# Shaping a minibinder against the PlyC endolysin

The target is the peptidase C51 domain from the large catalytic subunit of PlyC, the cell-wall-cutting enzyme of Streptococcus phage C1. The binding site combines an exposed strand with neighboring loops rich in aromatic and other nonpolar residues.

Target sequence: SGSDRVAANLANAQAQVGKYIGDGQCYAWVGWWSARVCGYSISYSTGDPMLPLIGDGMNAHSIHLGWDWSIANTGIVNYPVGTVGRKEDLRVGAIWCATAFSGAPFYTGQYGHTGIIESWSDTTVTVLEQNILGSPVIRSTYDLNTFLSTLTGLITFK

Starting 64-residue binder: MKKYKLKFKVKSNDKDLMTAESGPVELSDETIKKLIDEAIEYLEYLKEKGLAPNTEIILSITEV

Predicted structure:
Amino acid sequence: SGSDRVAANLANAQAQVGKYIGDGQCYAWVGWWSARVCGYSISYSTGDPMLPLIGDGMNAHSIHLGWDWSIANTGIVNYPVGTVGRKEDLRVGAIWCATAFSGAPFYTGQYGHTGIIESWSDTTVTVLEQNILGSPVIRSTYDLNTFLSTLTGLITFK
Amino acid sequence: MKKYKLKFKVKSNDKDLMTAESGPVELSDETIKKLIDEAIEYLEYLKEKGLAPNTEIILSITEV
Repeated sequence: SGSDRVAANLANAQAQVGKYIGDGQCYAWVGWWSARVCGYSISYSTGDPMLPLIGDGMNAHSIHLGWDWSIANTGIVNYPVGTVGRKEDLRVGAIWCATAFSGAPFYTGQYGHTGIIESWSDTTVTVLEQNILGSPVIRSTYDLNTFLSTLTGLITFK
Repeated sequence: MKKYKLKFKVKSNDKDLMTAESGPVELSDETIKKLIDEAIEYLEYLKEKGLAPNTEIILSITEV
């Protein structure tokens, strides 16, 4: 199952904290992760086979809509403009997408931002992400409500 | 060559919106400059959007 594949790869993802993956973009980190969990990347800079592009896949805020996730047994949650992400949708190892030009909890730039979910509580969410101010893979803990307010989508592995 | 611990925090109105850590990581002088330049760009963005008052960015780069 997808949850088994996430569990099998989570320690490897955690071991990347402090390393630069691919071209150093958030996209490359998520591509590296998806390739390990489902066999397909969304970043050419990881050297893995790619999912088919089917839409606006150049923007991190729309990864869940821009690539053909249907060939990898996944669940897609979309948060339309004006809606807020939900804690109950979070899954360990899910790929998250954040809106462009968010100033909170962190600046996401014109393309938005993306990473993977590690854990959460009633008040926080901890993620693994790359390219926070140019950073390598970094473990970040966000105020939960602030994080949820930035979400545009989630991709879960089944 | 040199290795660093990175720590990062964004606070607003005395609330931690985000904390992060990474490393040890090898960082060149050029990469350190880029981290600082990106933090400055973020502050400029917050100022442009009227969000800079009551927001702190703390970046710690510590050689190990």

All structures and outcomes here are computed predictions, not measurements. Each step makes replacements in the parent sequence, meaning the best binder so far.

## 1. Thr19→Tyr + Leu35→Gln

The binder's Thr19 pairs backbones with target Thr141, while its helix residue Leu35 rests on target Leu133 and Gly134. Are these replacements likely to harm binding? No, they are likely neutral, and neither is kept. Tyr19 preserves the pairing and packs against Thr141. Gln35 hydrogen-bonds to the Leu133 backbone, perhaps offsetting lost nonpolar contact.

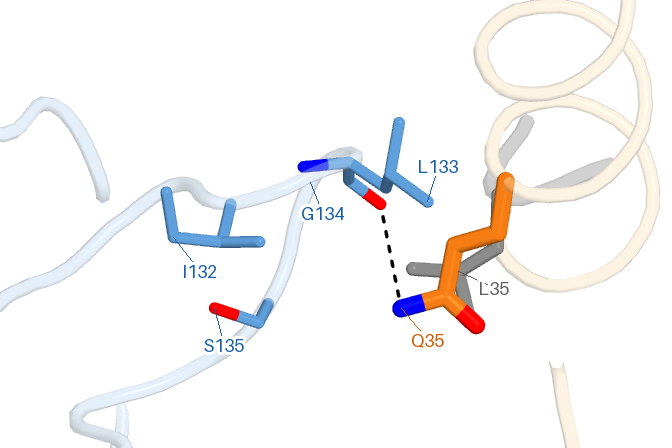
Leu35→Gln, with the old side chain gray, the new one orange, and target Ile132 through Ser135 blue. These views use one predicted model apiece and draw its polar contacts as dashes; the discussion ignores those that don't recur across predictions.

## 2. Val25→Tyr + Glu38→Phe

Val25, in a binder loop, touches target Gly18 and Pro136, and Glu38, in the helix, meets target Leu133. Does binding survive intact? No, it is predicted to weaken sharply, so the parent sequence stays. The binder cannot be placed reliably, leaving no contacts to explain why.

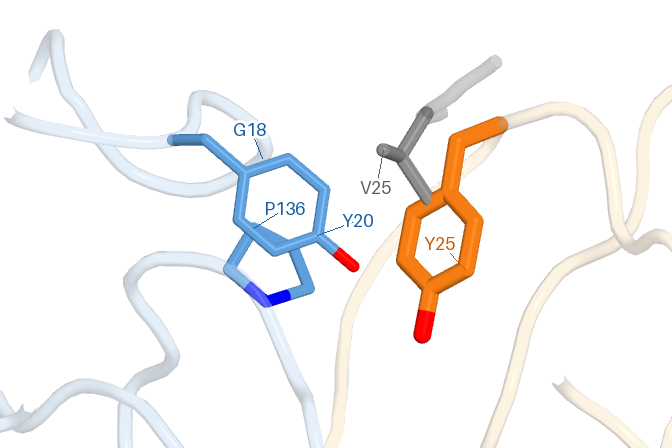
Val25→Tyr beside target Gly18, Tyr20 and Pro136.

## 3. Glu38→Trp + Tyr42→Thr

Glu38 lies against target Leu133. One helical turn along, Tyr42 contacts target Phe106 and Tyr107 and hydrogen-bonds to the backbone of target Gly103. Does replacing both hurt? Yes, predicted binding falls steeply, and both are dropped. Trp38 reaches target Phe106, Ile132 and Leu133, but Thr42 only grazes the aromatic pair, probably being too short to do tyrosine's job.

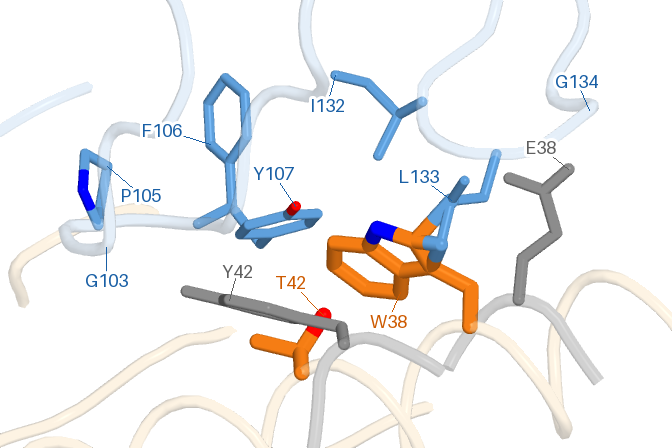
Glu38→Trp + Tyr42→Thr near target Gly103, Phe106, Tyr107 and Leu133.

## 4. Asp16→Tyr + Tyr42→Ile

Asp16, on the binder's second strand, skims target Asp143, while Tyr42 holds the target's aromatic loop. What should we expect? Much weaker binding, likely, so neither is kept. Tyr16 remains peripheral. Ile42 contacts target Phe106, Tyr107 and Leu133 but loses the hydrogen bond, suggesting that nonpolar bulk alone is insufficient.

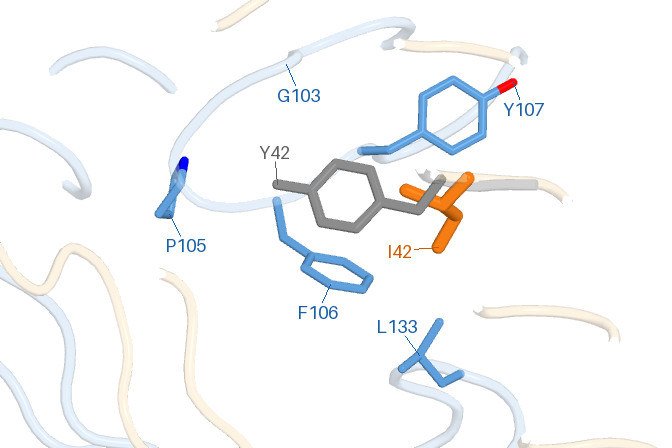
Tyr42→Ile among target Gly103, Phe106, Tyr107 and Leu133.

## 5. Leu27→Val + Ala39→His

The binder's loop residue Leu27 brushes target Tyr20, and its helix residue Ala39 brushes target Leu133. Does this pair strengthen, weaken or preserve binding? It weakens it, by this estimate, and is discarded. His39 presses against Leu133, while binder Ser22 loses its hydrogen bonds and packing. The larger histidine may nudge the binder out of position.

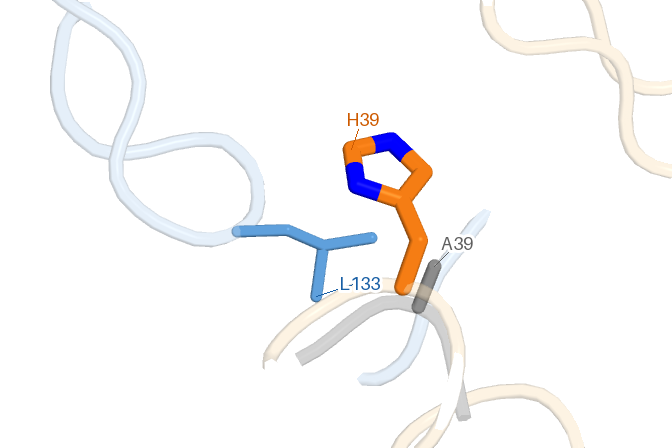
Ala39→His beside target Leu133.

## 6. Thr19→Ile + Tyr45→Phe

Thr19 pairs with target Thr141. On the binder helix, Tyr45 contacts target Phe101, Gly103 and Tyr107, hydrogen-bonding to the Phe101 backbone. Is removing both hydroxyls likely to be harmful? No, it is likely slightly beneficial, and both replacements enter the parent sequence. Ile19, whose branched shape suits a strand, keeps the pairing. Phe45 trades the hydrogen bond for contact with target Ser102. Either could account for the gain.

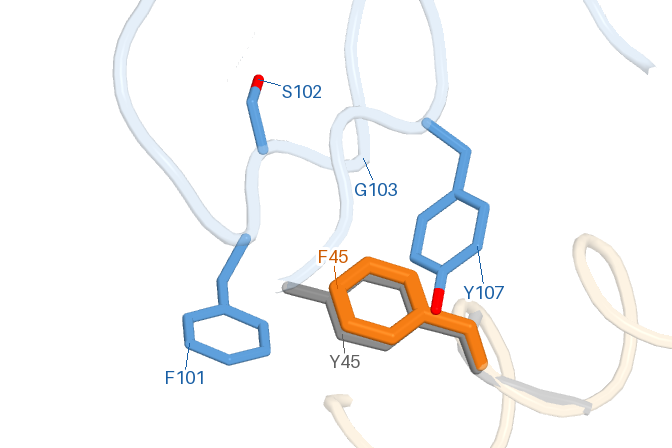
Tyr45→Phe with target Phe101, Ser102, Gly103 and Tyr107.

## 7. Phe8→Tyr + Ala39→Val

Phe8, on the binder's first strand, touches target Ile132 and Leu133, and Ala39 sits at the edge of that leucine. Does binding survive intact? Yes, and it is predicted to improve, so both are carried forward. Tyr8 hydrogen-bonds to the Ile132 backbone and contacts target Leu133, Ser135 and Ile138, while Val39 still hardly reaches the target. That points toward tyrosine, though its effect is not isolated.

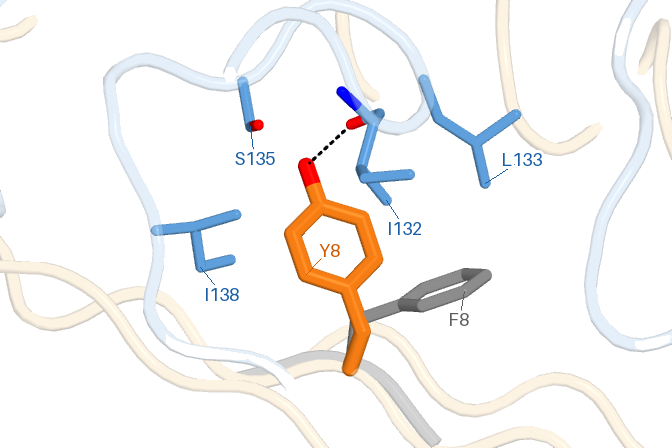
Phe8→Tyr among target Ile132, Leu133, Ser135 and Ile138.

## 8. Val10→Glu + Ser22→Phe

On the binder's strands, Val10 grazes target Pro105, while Ser22 touches target Ile138 and hydrogen-bonds to the backbones of target Gly18 and Val137. Does this pair hurt? Yes, badly in the prediction, and it is dropped. Glu10 makes only glancing contacts, Phe22 lies against target Ser135, Pro136 and Ile138, and binder Tyr8 loses its hydrogen bond. Crowding by the ring, or charge beside a nonpolar loop, could be responsible.

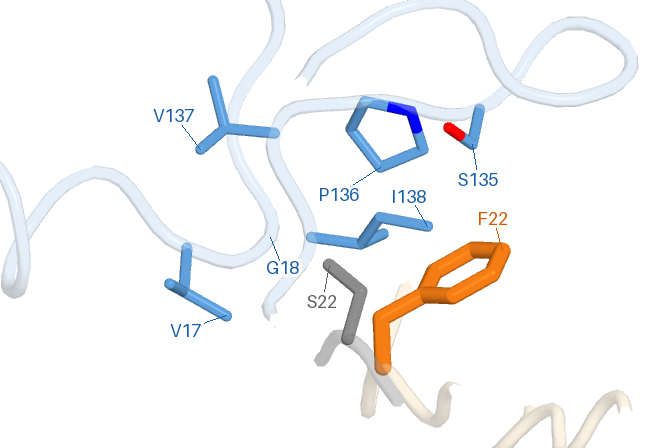
Ser22→Phe near target Gly18 and Ser135 through Ile138.

## 9. Lys34→Arg

Lys34, on the binder helix, has no lasting target contact. What should we expect from arginine? Expect roughly unchanged binding, and the parent sequence stays. Arg34 also leaves the target alone and keeps the same charge, which probably explains the result.

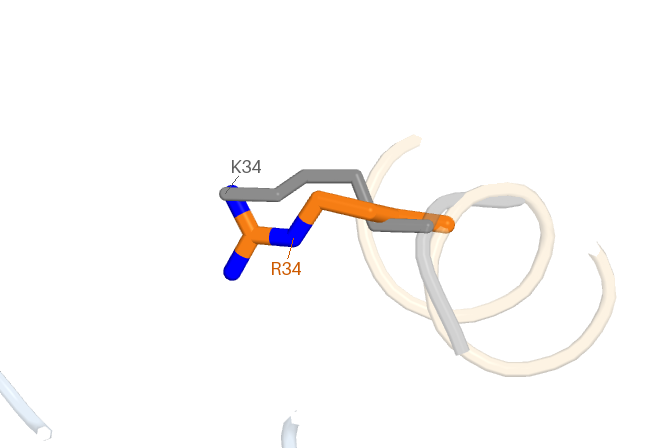
Lys34→Arg, with no target residue close enough to draw.

## 10. Phe45→Tyr

Phe45 sits against target Phe101, Ser102, Gly103 and Tyr107. Does restoring its hydroxyl strengthen, weaken or preserve binding? It preserves it, by this estimate, and phenylalanine stays. Tyr45 regains the Phe101 backbone bond but packs less widely, apparently an even trade.

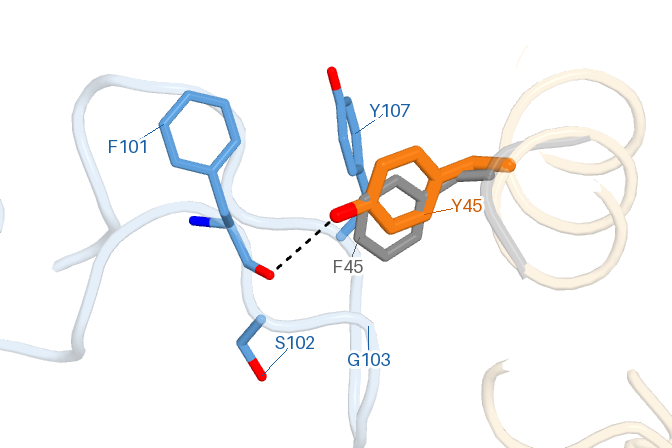
Phe45→Tyr with target Phe101, Ser102, Gly103 and Tyr107.

## 11. Pro53→Glu + Ser60→Glu

Neither Pro53, in a binder loop, nor Ser60, on its third strand, consistently meets the target. Are two glutamates likely to be harmful? No, they are likely neutral together, and the pair is not kept. Neither gains a steady contact, and binder Tyr8 loses its hydrogen bond without evident net cost.

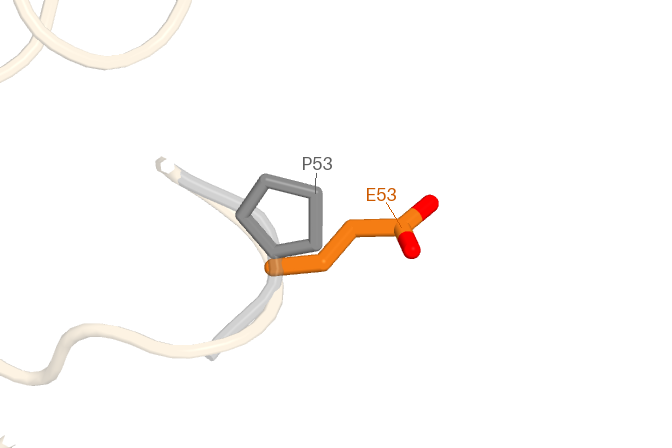
Pro53→Glu, with no target residue close enough to draw.

## 12. Met18→Leu + Pro24→Gln

The binder's strand residue Met18 leans on target Tyr142, and its loop residue Pro24 skims target Gly18. Does binding survive intact? Yes, it is predicted to hold about level, and the parent sequence stays. Leu18 contacts target Ser140 and Tyr142, suggesting another nonpolar side chain can serve, while Gln24 remains marginal.

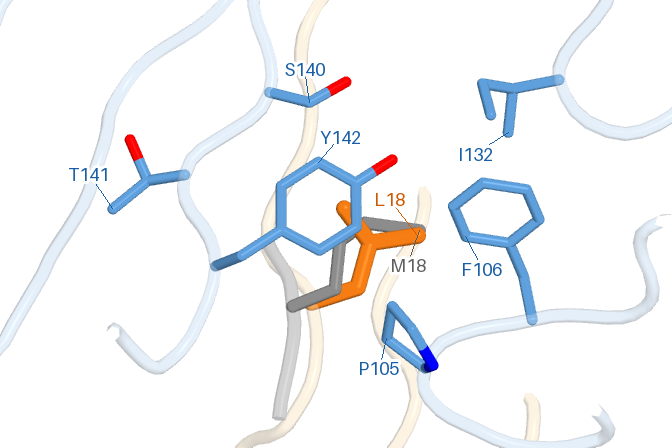
Met18→Leu near target Pro105, Phe106, Ser140 and Tyr142.

## 13. Ala20→Glu

Ala20, in the binder's pairing strand, nestles against target Ile138 and Ser140. Does glutamate hurt? Yes, predicted binding suffers greatly, so alanine stays. No dependable binding arrangement emerges. A spot suited to a methyl group probably cannot accept a long, charged side chain.

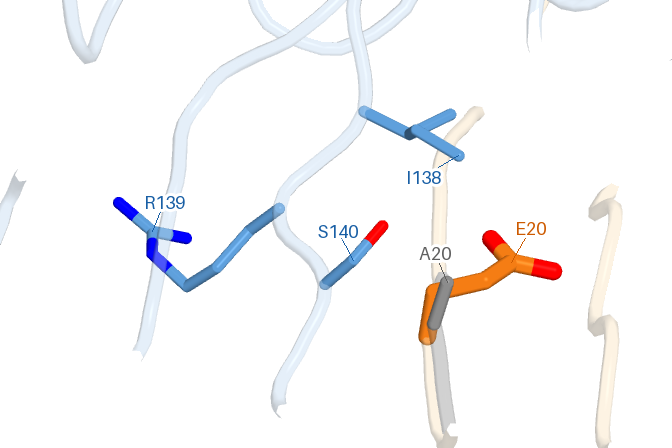
Ala20→Glu beside target Ile138, Arg139 and Ser140.

## 14. Val10→Ile + Val25→His

Val10 lightly meets target Pro105, and Val25 rests on target Gly18. What should we expect from enlarging both? Expect roughly unchanged binding, with neither kept. Ile10 packs against Pro105 and His25 retains Gly18. Binder Ser22 loses its hydrogen bonds, so gains and losses may cancel.

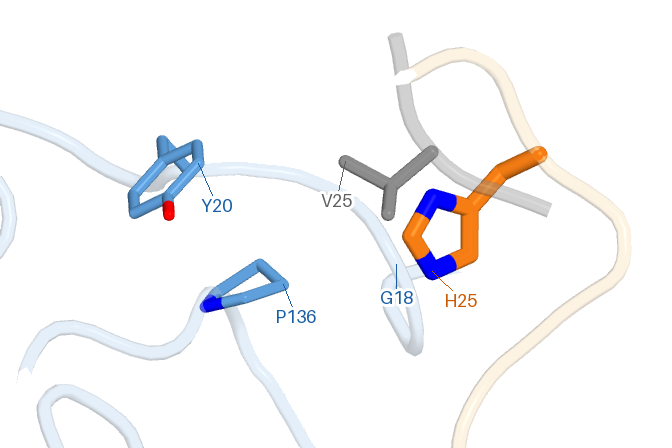
Val25→His beside target Gly18, Tyr20 and Pro136.

## 15. Leu35→Ser

Leu35 extends from the binder helix to target Gly134. Does serine strengthen, weaken or preserve binding? It weakens it greatly, by this estimate, and is rejected. Ser35 touches target Leu133 and hydrogen-bonds to its backbone, but the binder sits differently. Since glutamine is tolerated in step 1, lost size seems a likelier cause than added polarity.

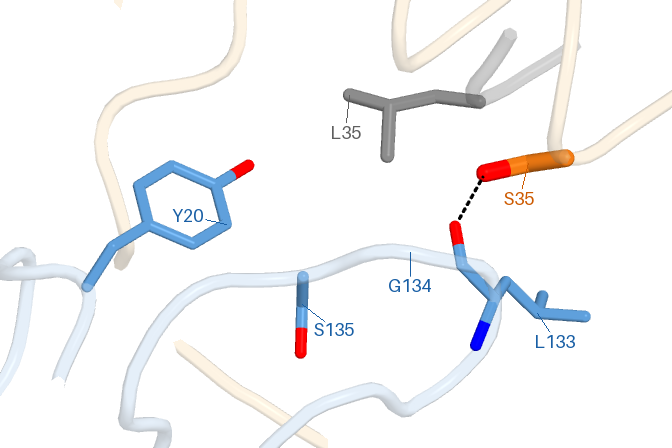
Leu35→Ser near target Tyr20, Leu133, Gly134 and Ser135.

## 16. Leu17→Val + Ala20→Glu

On the binder's second strand, Leu17 touches target Pro105 and pairs backbones with target Asp143, while Ala20 faces target Ile138 and Ser140. Is this combination likely to be harmful? Yes, likely very harmful, and it is dropped. The binder's placement becomes uncertain. Glu20 does this alone in step 13, so little can be inferred about valine.

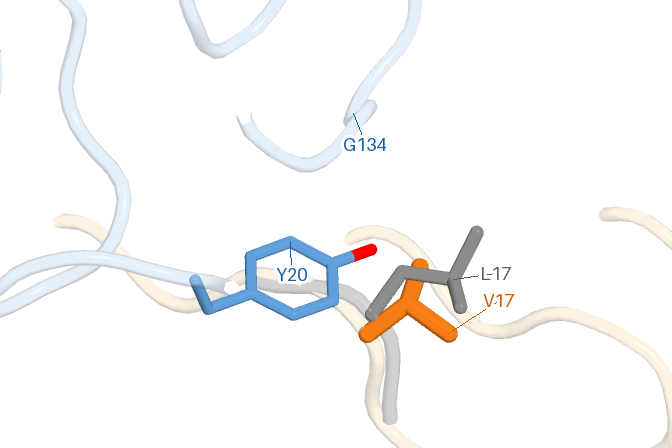
Leu17→Val, with the old binder overlaid on the new pose and target Tyr20 and Gly134 drawn.

## 17. Pro53→Glu

The binder's Pro53, which has no stable target contact, now changes alone. Does binding survive intact? Yes, and it is predicted to improve, so Glu53 is kept. It makes no steady contact either, so the interface does not explain the gain. In step 11, Ser60→Glu may mask the benefit.

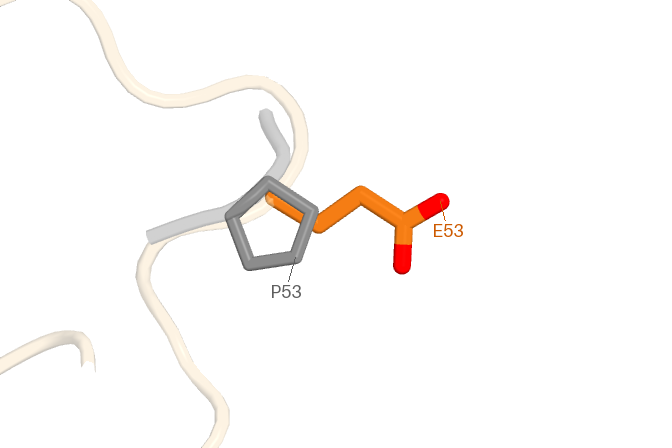
Pro53→Glu, with no target residue near enough to appear.

## What this target wants

The best design carries Phe8→Tyr + Thr19→Ile + Ala39→Val + Tyr45→Phe + Pro53→Glu. Its interface is confidently modelled, and its predicted binding is far better than the starting binder's.

Final sequence: MKKYKLKYKVKSNDKDLMIAESGPVELSDETIKKLIDEVIEYLEFLKEKGLAENTEIILSITEV

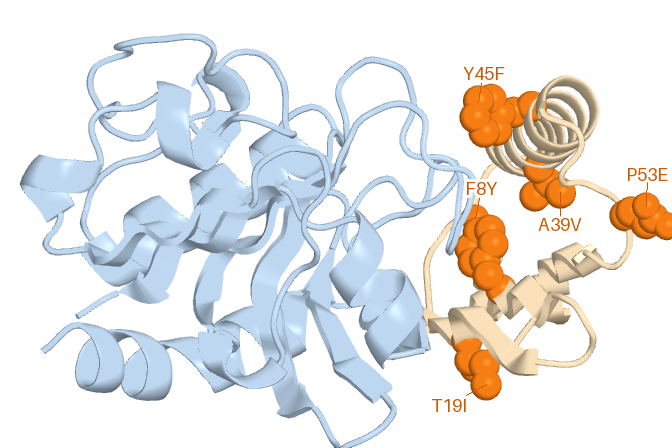
The final complex, with the target pale blue, the binder pale orange, and side chains that differ from the start as orange spheres.

The predictions favor a binder strand whose positions 17, 19 and 21 pair backbones with target Asp143, Thr141 and Arg139. Along it, they favor nonpolar methionine or leucine at 18 and small residues at 20 and probably 22, while 19 accepts varied side chains. Binder Lys15 adds a salt bridge to target Asp143.

Against the target's loops, the predictions favor tyrosine at binder position 42, offering both a ring and a hydrogen bond, and either phenylalanine or tyrosine at 45. They also favor a side chain of about leucine's size at 35, Tyr8 together with Val39 near target Leu133, and Glu53 away from the interface.

The clearest things to avoid, by these predictions, are glutamate at 20, serine at 35 and loss of the ring at 42, although that loss is seen only alongside other replacements. Bulky rings at 22, 38 or 39, tyrosine at 25 and charge at 10 are also suspect, but none is tested alone.